The target is a YejG-like protein from Enterobacterales.

Target sequence: MLNTLQNSVVHRLPQSYRWCTGHVGLALEPLALNRLNSDDDLIGLRLLSHNGAGAWEIMQKIEATLAEIQLMCSVVEWEGEPCLFVHRADESATTCRLKNFGVGIAEPFLSERPARL

Starting minibinder sequence: DREAALAEFFRREFPEFFANQYARFRGSSDPETRRFIVFNQLDYLRDFEEVQARLGGGPAVDPAKIERLFAMLTEIARTGDEALMAEALRLVQQ

Structure prediction before any mutation:
Amino acid sequence: MLNTLQNSVVHRLPQSYRWCTGHVGLALEPLALNRLNSDDDLIGLRLLSHNGAGAWEIMQKIEATLAEIQLMCSVVEWEGEPCLFVHRADESATTCRLKNFGVGIAEPFLSERPARL
Amino acid sequence: DREAALAEFFRREFPEFFANQYARFRGSSDPETRRFIVFNQLDYLRDFEEVQARLGGGPAVDPAKIERLFAMLTEIARTGDEALMAEALRLVQQ
């Protein structure tokens, strides 16, 4: 069976998010950019490599690969596009998982390094 | 336990990622493509290091190995050294 995720590309949305009224729900709201980040904030990923029904299928497969390792995530429509939302605490595990499936991250990789100690 | 499952999963996935990237590196003669592959490896290492730090148990991969891989990959990004890339893969697989 072919790996249908390979060569897909996602982009990190510029803001953080939360579910409206504290419930997991159908509605997201963006958080102010000057707010201190929290591990419970949501980060969003948008698919760049496909559109329409194909984009939904790819993002739902990505959701399934993350659920397989018990990462909480949801694919919802945001600004007309299927977007995947995960908690900030799970961002690194999400990107490791995606990179191993051949999913590209559309950001420069060498401009910054996290602190290592 | 969620953290134990993640640790076991990423311990197995770590060498697979680098083997895949090495195969792509060997399969390309384009220096910019090769440099991009090394950038992917460096970014993966940073993400992996953060995953290990958040799991709270002992590291899934020896931190000394990760530090050596950072140093080797940084040099490969600068030079394109093919022999050093092969050596880095051997270290991953130990």

All structures and binding effects described here are computed predictions, and none has been checked by experiment.

The first design makes two mutations in the binder's helix 2, D43I/E49P. D43 grazes target K99, P108, F109 and L110, while E49 has no stable contact. The pair scores far below the starting design, which remains the baseline. The variant cannot be placed confidently on the target. Proline may disrupt the helix, or removing an acid near K99 may be costly, but the two effects cannot be separated.

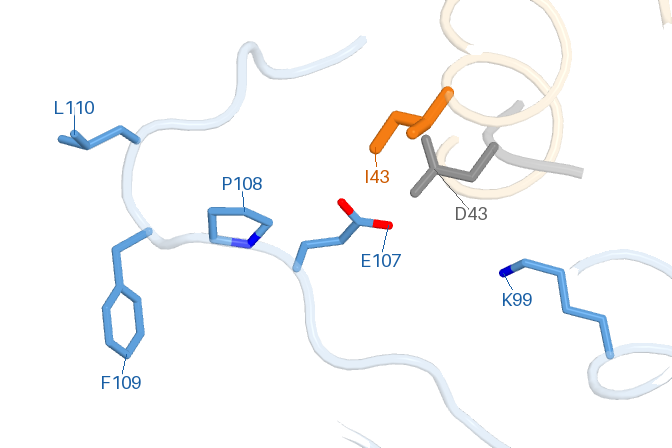
D43I, with the old side chain in gray, the new one in orange and target K99 and E107 to L110 in blue. Here and below, any dashes link polar atoms that lie close in one sampled model; only those that persist from model to model count as bonds in the text.

In R54A/F70V, the binder gives up an arginine that forms a salt bridge with target D39 and rests against A89, and a helix 3 phenylalanine with no lasting contact. Predicted affinity is about the same, so the baseline stays. Neither new residue engages the target, and the binder shifts position. The salt bridge appears dispensable, at least in this combination.

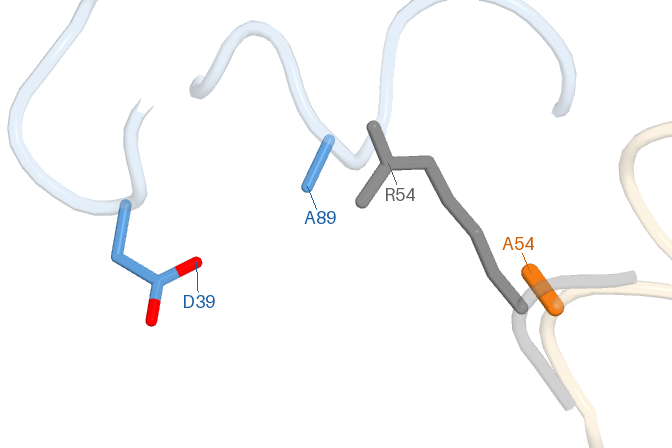
R54A beside target D39 and A89.

F17Q replaces a helix 1 ring that lies against target K99 and N100, at a position whose backbone also hydrogen-bonds to N100. The mutation is predicted to be severely damaging and is dropped. No reliable binding mode emerges. Glutamine has the same backbone groups, so the loss probably comes from the missing ring.

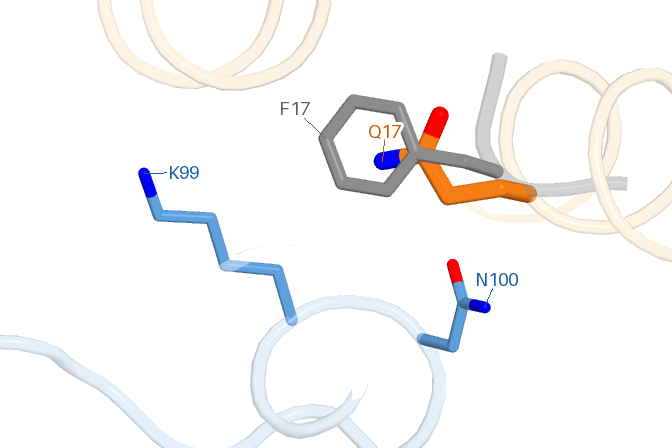
F17Q next to target K99 and N100.

F17L exchanges the same ring, with its K99 and N100 contacts, for an aliphatic side chain. It scores far below the baseline and is discarded. Again the model finds no convincing placement. Hydrophobicity alone seems insufficient: the position may need phenylalanine's broad, flat surface, whether to meet the target or to support the binder's fold.

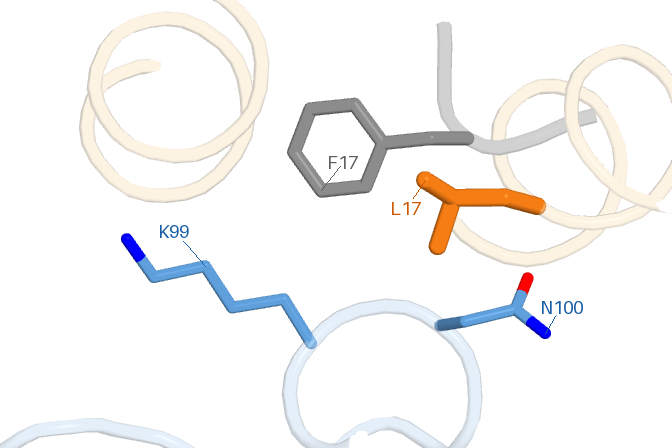
F17L with target K99 and N100.

L42Y alters a helix 2 residue that makes no consistent contact with the target. The mutation is predicted to be tolerated, without gain, and is not kept. The tyrosine brushes target R113, the binder moves, and its D43 forms a salt bridge with R113. An added contact need not improve the prediction.

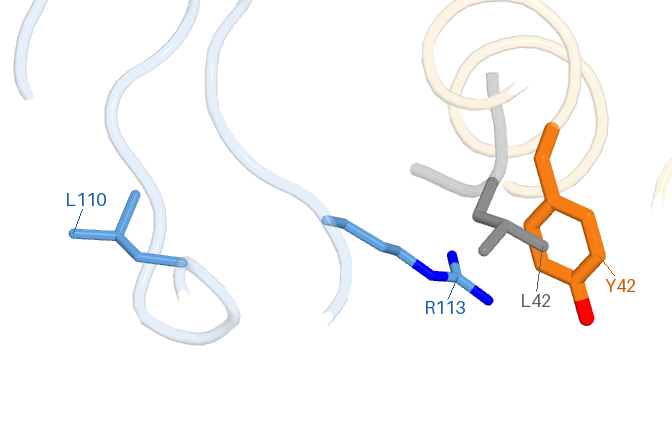
L42Y near target L110 and R113.

F36Y adds a hydroxyl to another helix 2 residue with no steady hold on the target. Predicted affinity is higher, and this design becomes the baseline. Y36 makes no stable contact either, and binder E13 stops packing against target N100. The contacts do not explain the gain.

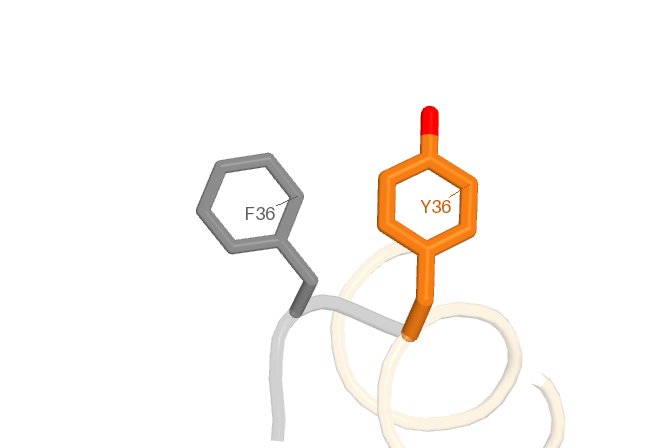
F36Y, with no target residue near enough to draw.

On the F36Y background, T74R replaces a helix 3 threonine that only skims target L117. The design scores level with the baseline and is set aside. The arginine finds no lasting partner, although binder E13 regains its packing on target N100. Position 74 seems to contribute little to the interface.

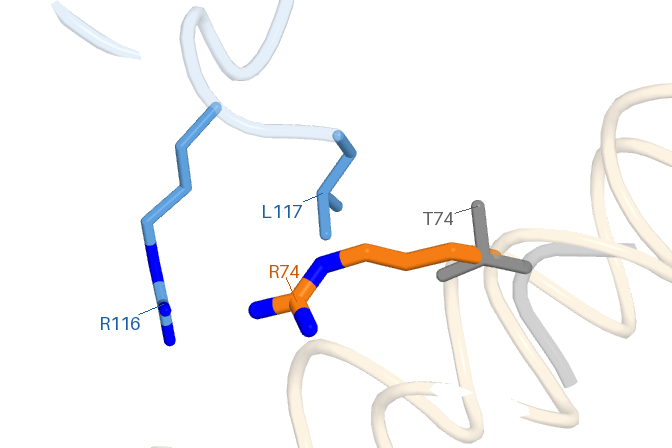
T74R near target R116 and L117.

F9M changes a helix 1 residue that sits against target I69 and R97. It is predicted to be advantageous and joins F36Y in the baseline. Methionine keeps both contacts. In helix 2, binder N40 gains a hydrogen bond to target K99, and Y44 now packs against and hydrogen-bonds to target N100. Helix 1 loses the R2 bond to target Q70's backbone, L6 packing on L71 and F17 packing on N100. The slimmer, flexible side chain may let helix 2 settle more favorably.

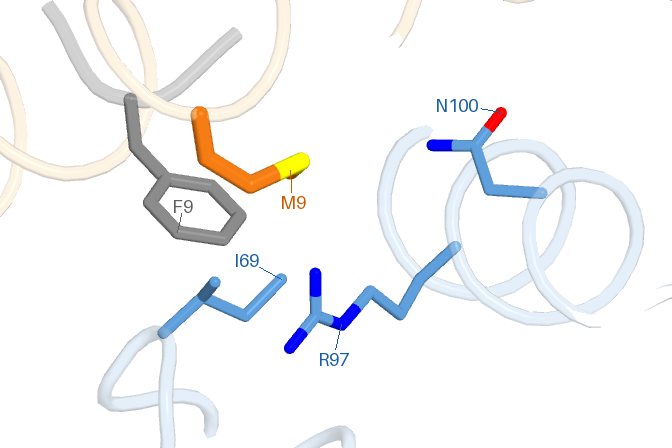
F9M among target I69, R97 and N100.

F17D/Y36D puts acids in place of two binder rings: F17, now resting on target K99, and Y36, which has no stable contact. Predicted affinity is much lower, and the baseline holds. D17 touches target N100 instead of K99, and D36 contacts nothing consistently. The binder also loses M9 packing on target I69 and the N40 bond to K99. This fits a need for the ring at position 17, though Y36D may share the blame.

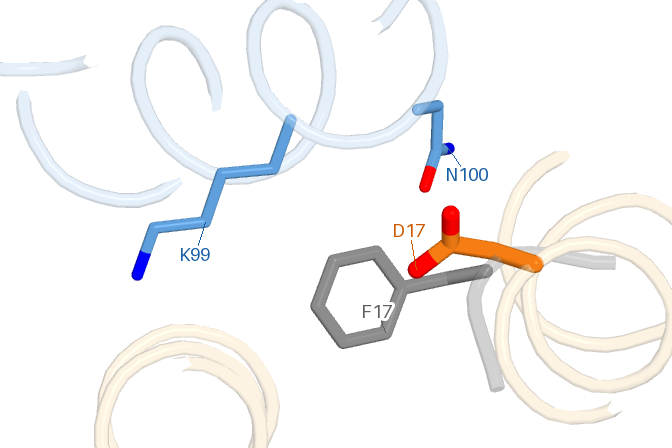
F17D alongside target K99 and N100.

The next design is L6Q/F39L. Binder L6 packs against target I69, while F39 has no persistent contact in the current baseline. The pair scores above that baseline, and both mutations are carried forward. Q6 still packs on I69 and adds a hydrogen bond to its backbone, binder R2 recovers its bond to the Q70 backbone, and L39 makes no steady contact. Glutamine plausibly suits this spot by offering both a hydrocarbon stem and an amide, but its effect is not isolated from that of F39L.

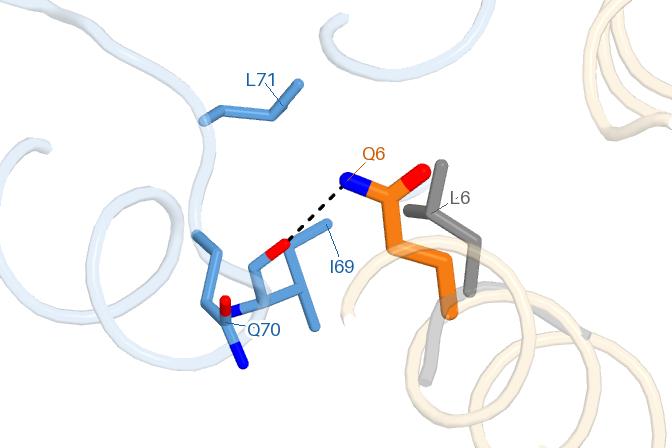
L6Q beside target I69, Q70 and L71.

F70N removes a helix 3 ring that by now leans on target R116. Predicted affinity is essentially unchanged, and F70 is retained. Asparagine makes no stable contact, and two salt bridges disappear, binder R2 to target D90 and binder E67 to target R116. These interactions apparently count for little.

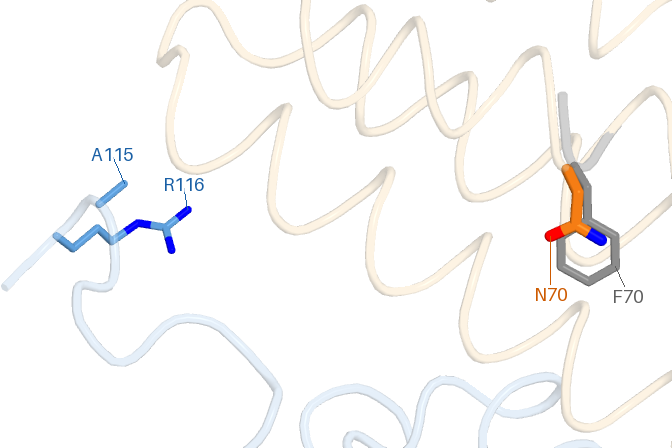
F70N near target A115 and R116.

E13S/D47W changes two well-connected binder residues. E13 forms a salt bridge with target R97 and both touches and hydrogen-bonds to N100. D47 hydrogen-bonds to target S92, packs against S92 and T95, and pairs with R113. The combination is predicted to be highly damaging and is rejected. The model gives no dependable arrangement of the complex. Serine is probably too short to replace glutamate, and tryptophan may crowd the target helix; either could be responsible.

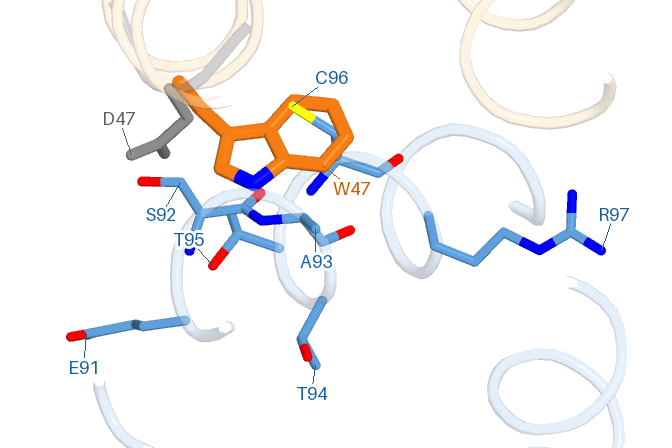
D47W laid onto the baseline's pose, beside target E91 to R97.

R35L swaps a helix 2 arginine that has no regular target contact for leucine. The design scores about even with the baseline and is not adopted. Leucine also stays unengaged, while binder E50 picks up a hydrogen bond to target S92. The charge at position 35 looks unimportant.

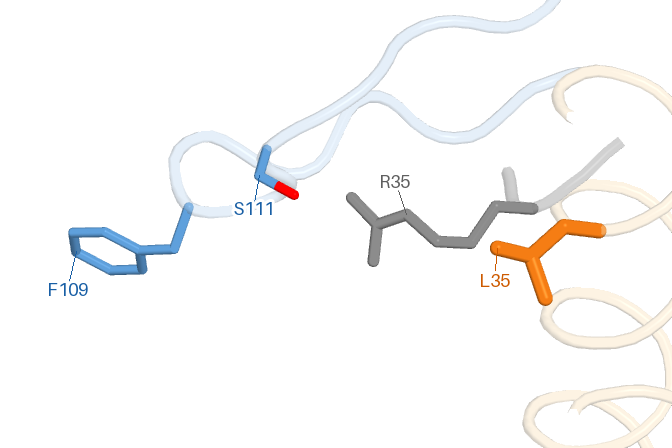
R35L near target F109 and S111.

F70D places an acid where the binder's ring meets target R116. It is predicted to be neutral, leaving the baseline as it is. Aspartate forms no lasting pair with the arginine, and the salt bridges from binder D47 to target R113 and from E67 to R116 are lost. Like F70N, it suggests that the ring is optional.

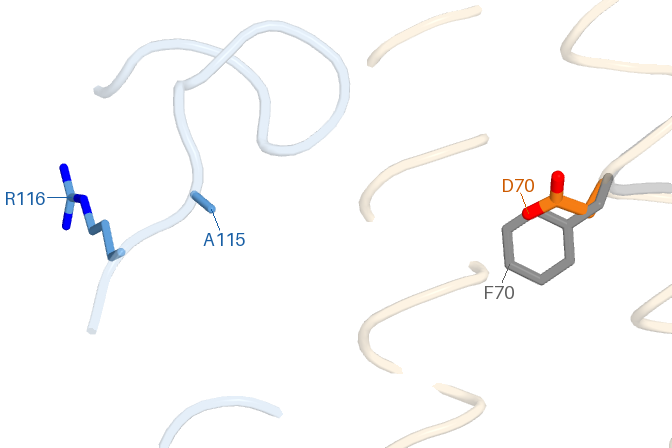
F70D with target A115 and R116.

D47Q lengthens and neutralizes the binder residue that contacts target S92, T95 and R113. Predicted affinity barely moves, so the mutation is left out. Glutamine preserves the S92 hydrogen bond and the packing on S92 and T95. The R113 salt bridge goes, as does binder M9's contact with target R97. A polar group seems sufficient here, even without a charge.

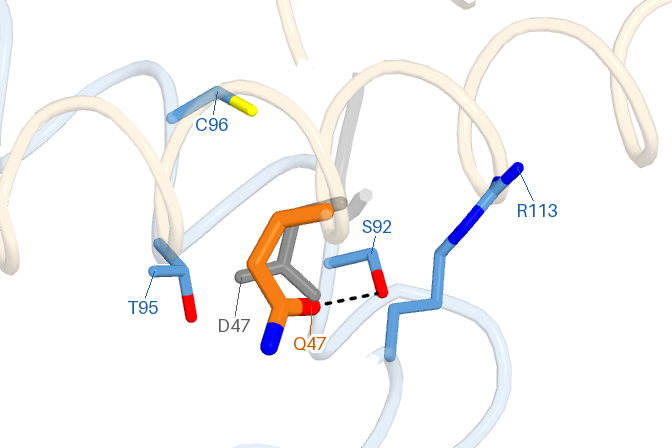
D47Q among target S92, T95, C96 and R113.

A5V/F18Y/D47N combines three binder mutations. In helix 1, A5 lightly touches target Q70 and F18 has no stable contact, while D47 in helix 2 engages target S92, T95 and R113. The design scores above the baseline and replaces it. V5 packs on target I69, and Y18 remains unengaged. N47 keeps the S92 and T95 interactions but not the salt bridge. Binder D43 gains packing on target K99, and M9 loses R97. Fuller coverage of I69 may help, but no single mutation can be credited.

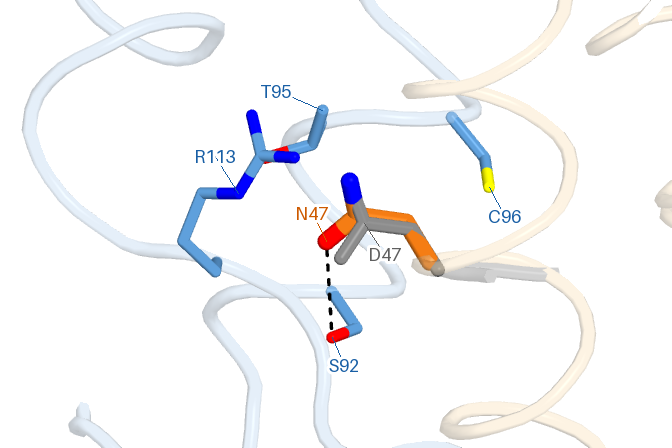
D47N beside target S92, T95, C96 and R113.

This design, A5V/L6Q/F9M/F18Y/F36Y/F39L/D47N, is the best overall, with a confidently modeled interface and a predicted affinity far higher than that of the start.

Final sequence: DREAVQAEMFRREFPEFYANQYARFRGSSDPETRRYIVLNQLDYLRNFEEVQARLGGGPAVDPAKIERLFAMLTEIARTGDEALMAEALRLVQQ

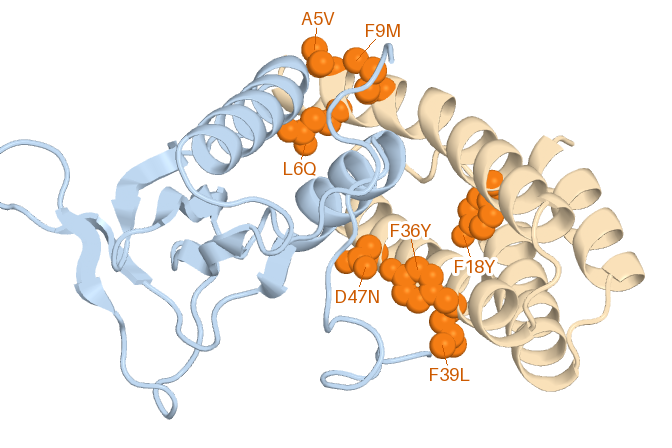
The final complex, with the target in pale blue, the binder in pale orange and the mutated side chains as orange spheres.

The predictions favor a binder that covers target I69 and the helical face from S92 to N100. In helix 1, V5, Q6, M9 and F10 surround I69, and F10 also reaches A93, C96 and R97. Nonpolar surface suits this patch, with methionine preferred to phenylalanine at position 9 and with Q6 and R2 bonding to the target backbone. Position 17 favors phenylalanine against target K99, and the acidic E13 complements target R97 and N100.

In helix 2, the models favor a modest polar side chain at position 47 for target S92 and T95, and a small hydrophobic one, V51, against S92 and A93. Binder Y44 lies across target C96, K99 and N100, while N40 and D43 supply polar partners for K99. In the final model, binder Y36, L39, N40 and D43 also gather around target F109.

Binder positions 35, 42, 70 and 74 accept the substitutions tried with little predicted effect, and the salt bridges to target D39, D90, R113 and R116 appear expendable. Above all, the predictions argue against replacing F17. They also counsel against proline in helix 2 combined with a hydrophobic residue at 43, and against shortening E13 while adding bulk at 47, although those mutations are assessed only in pairs.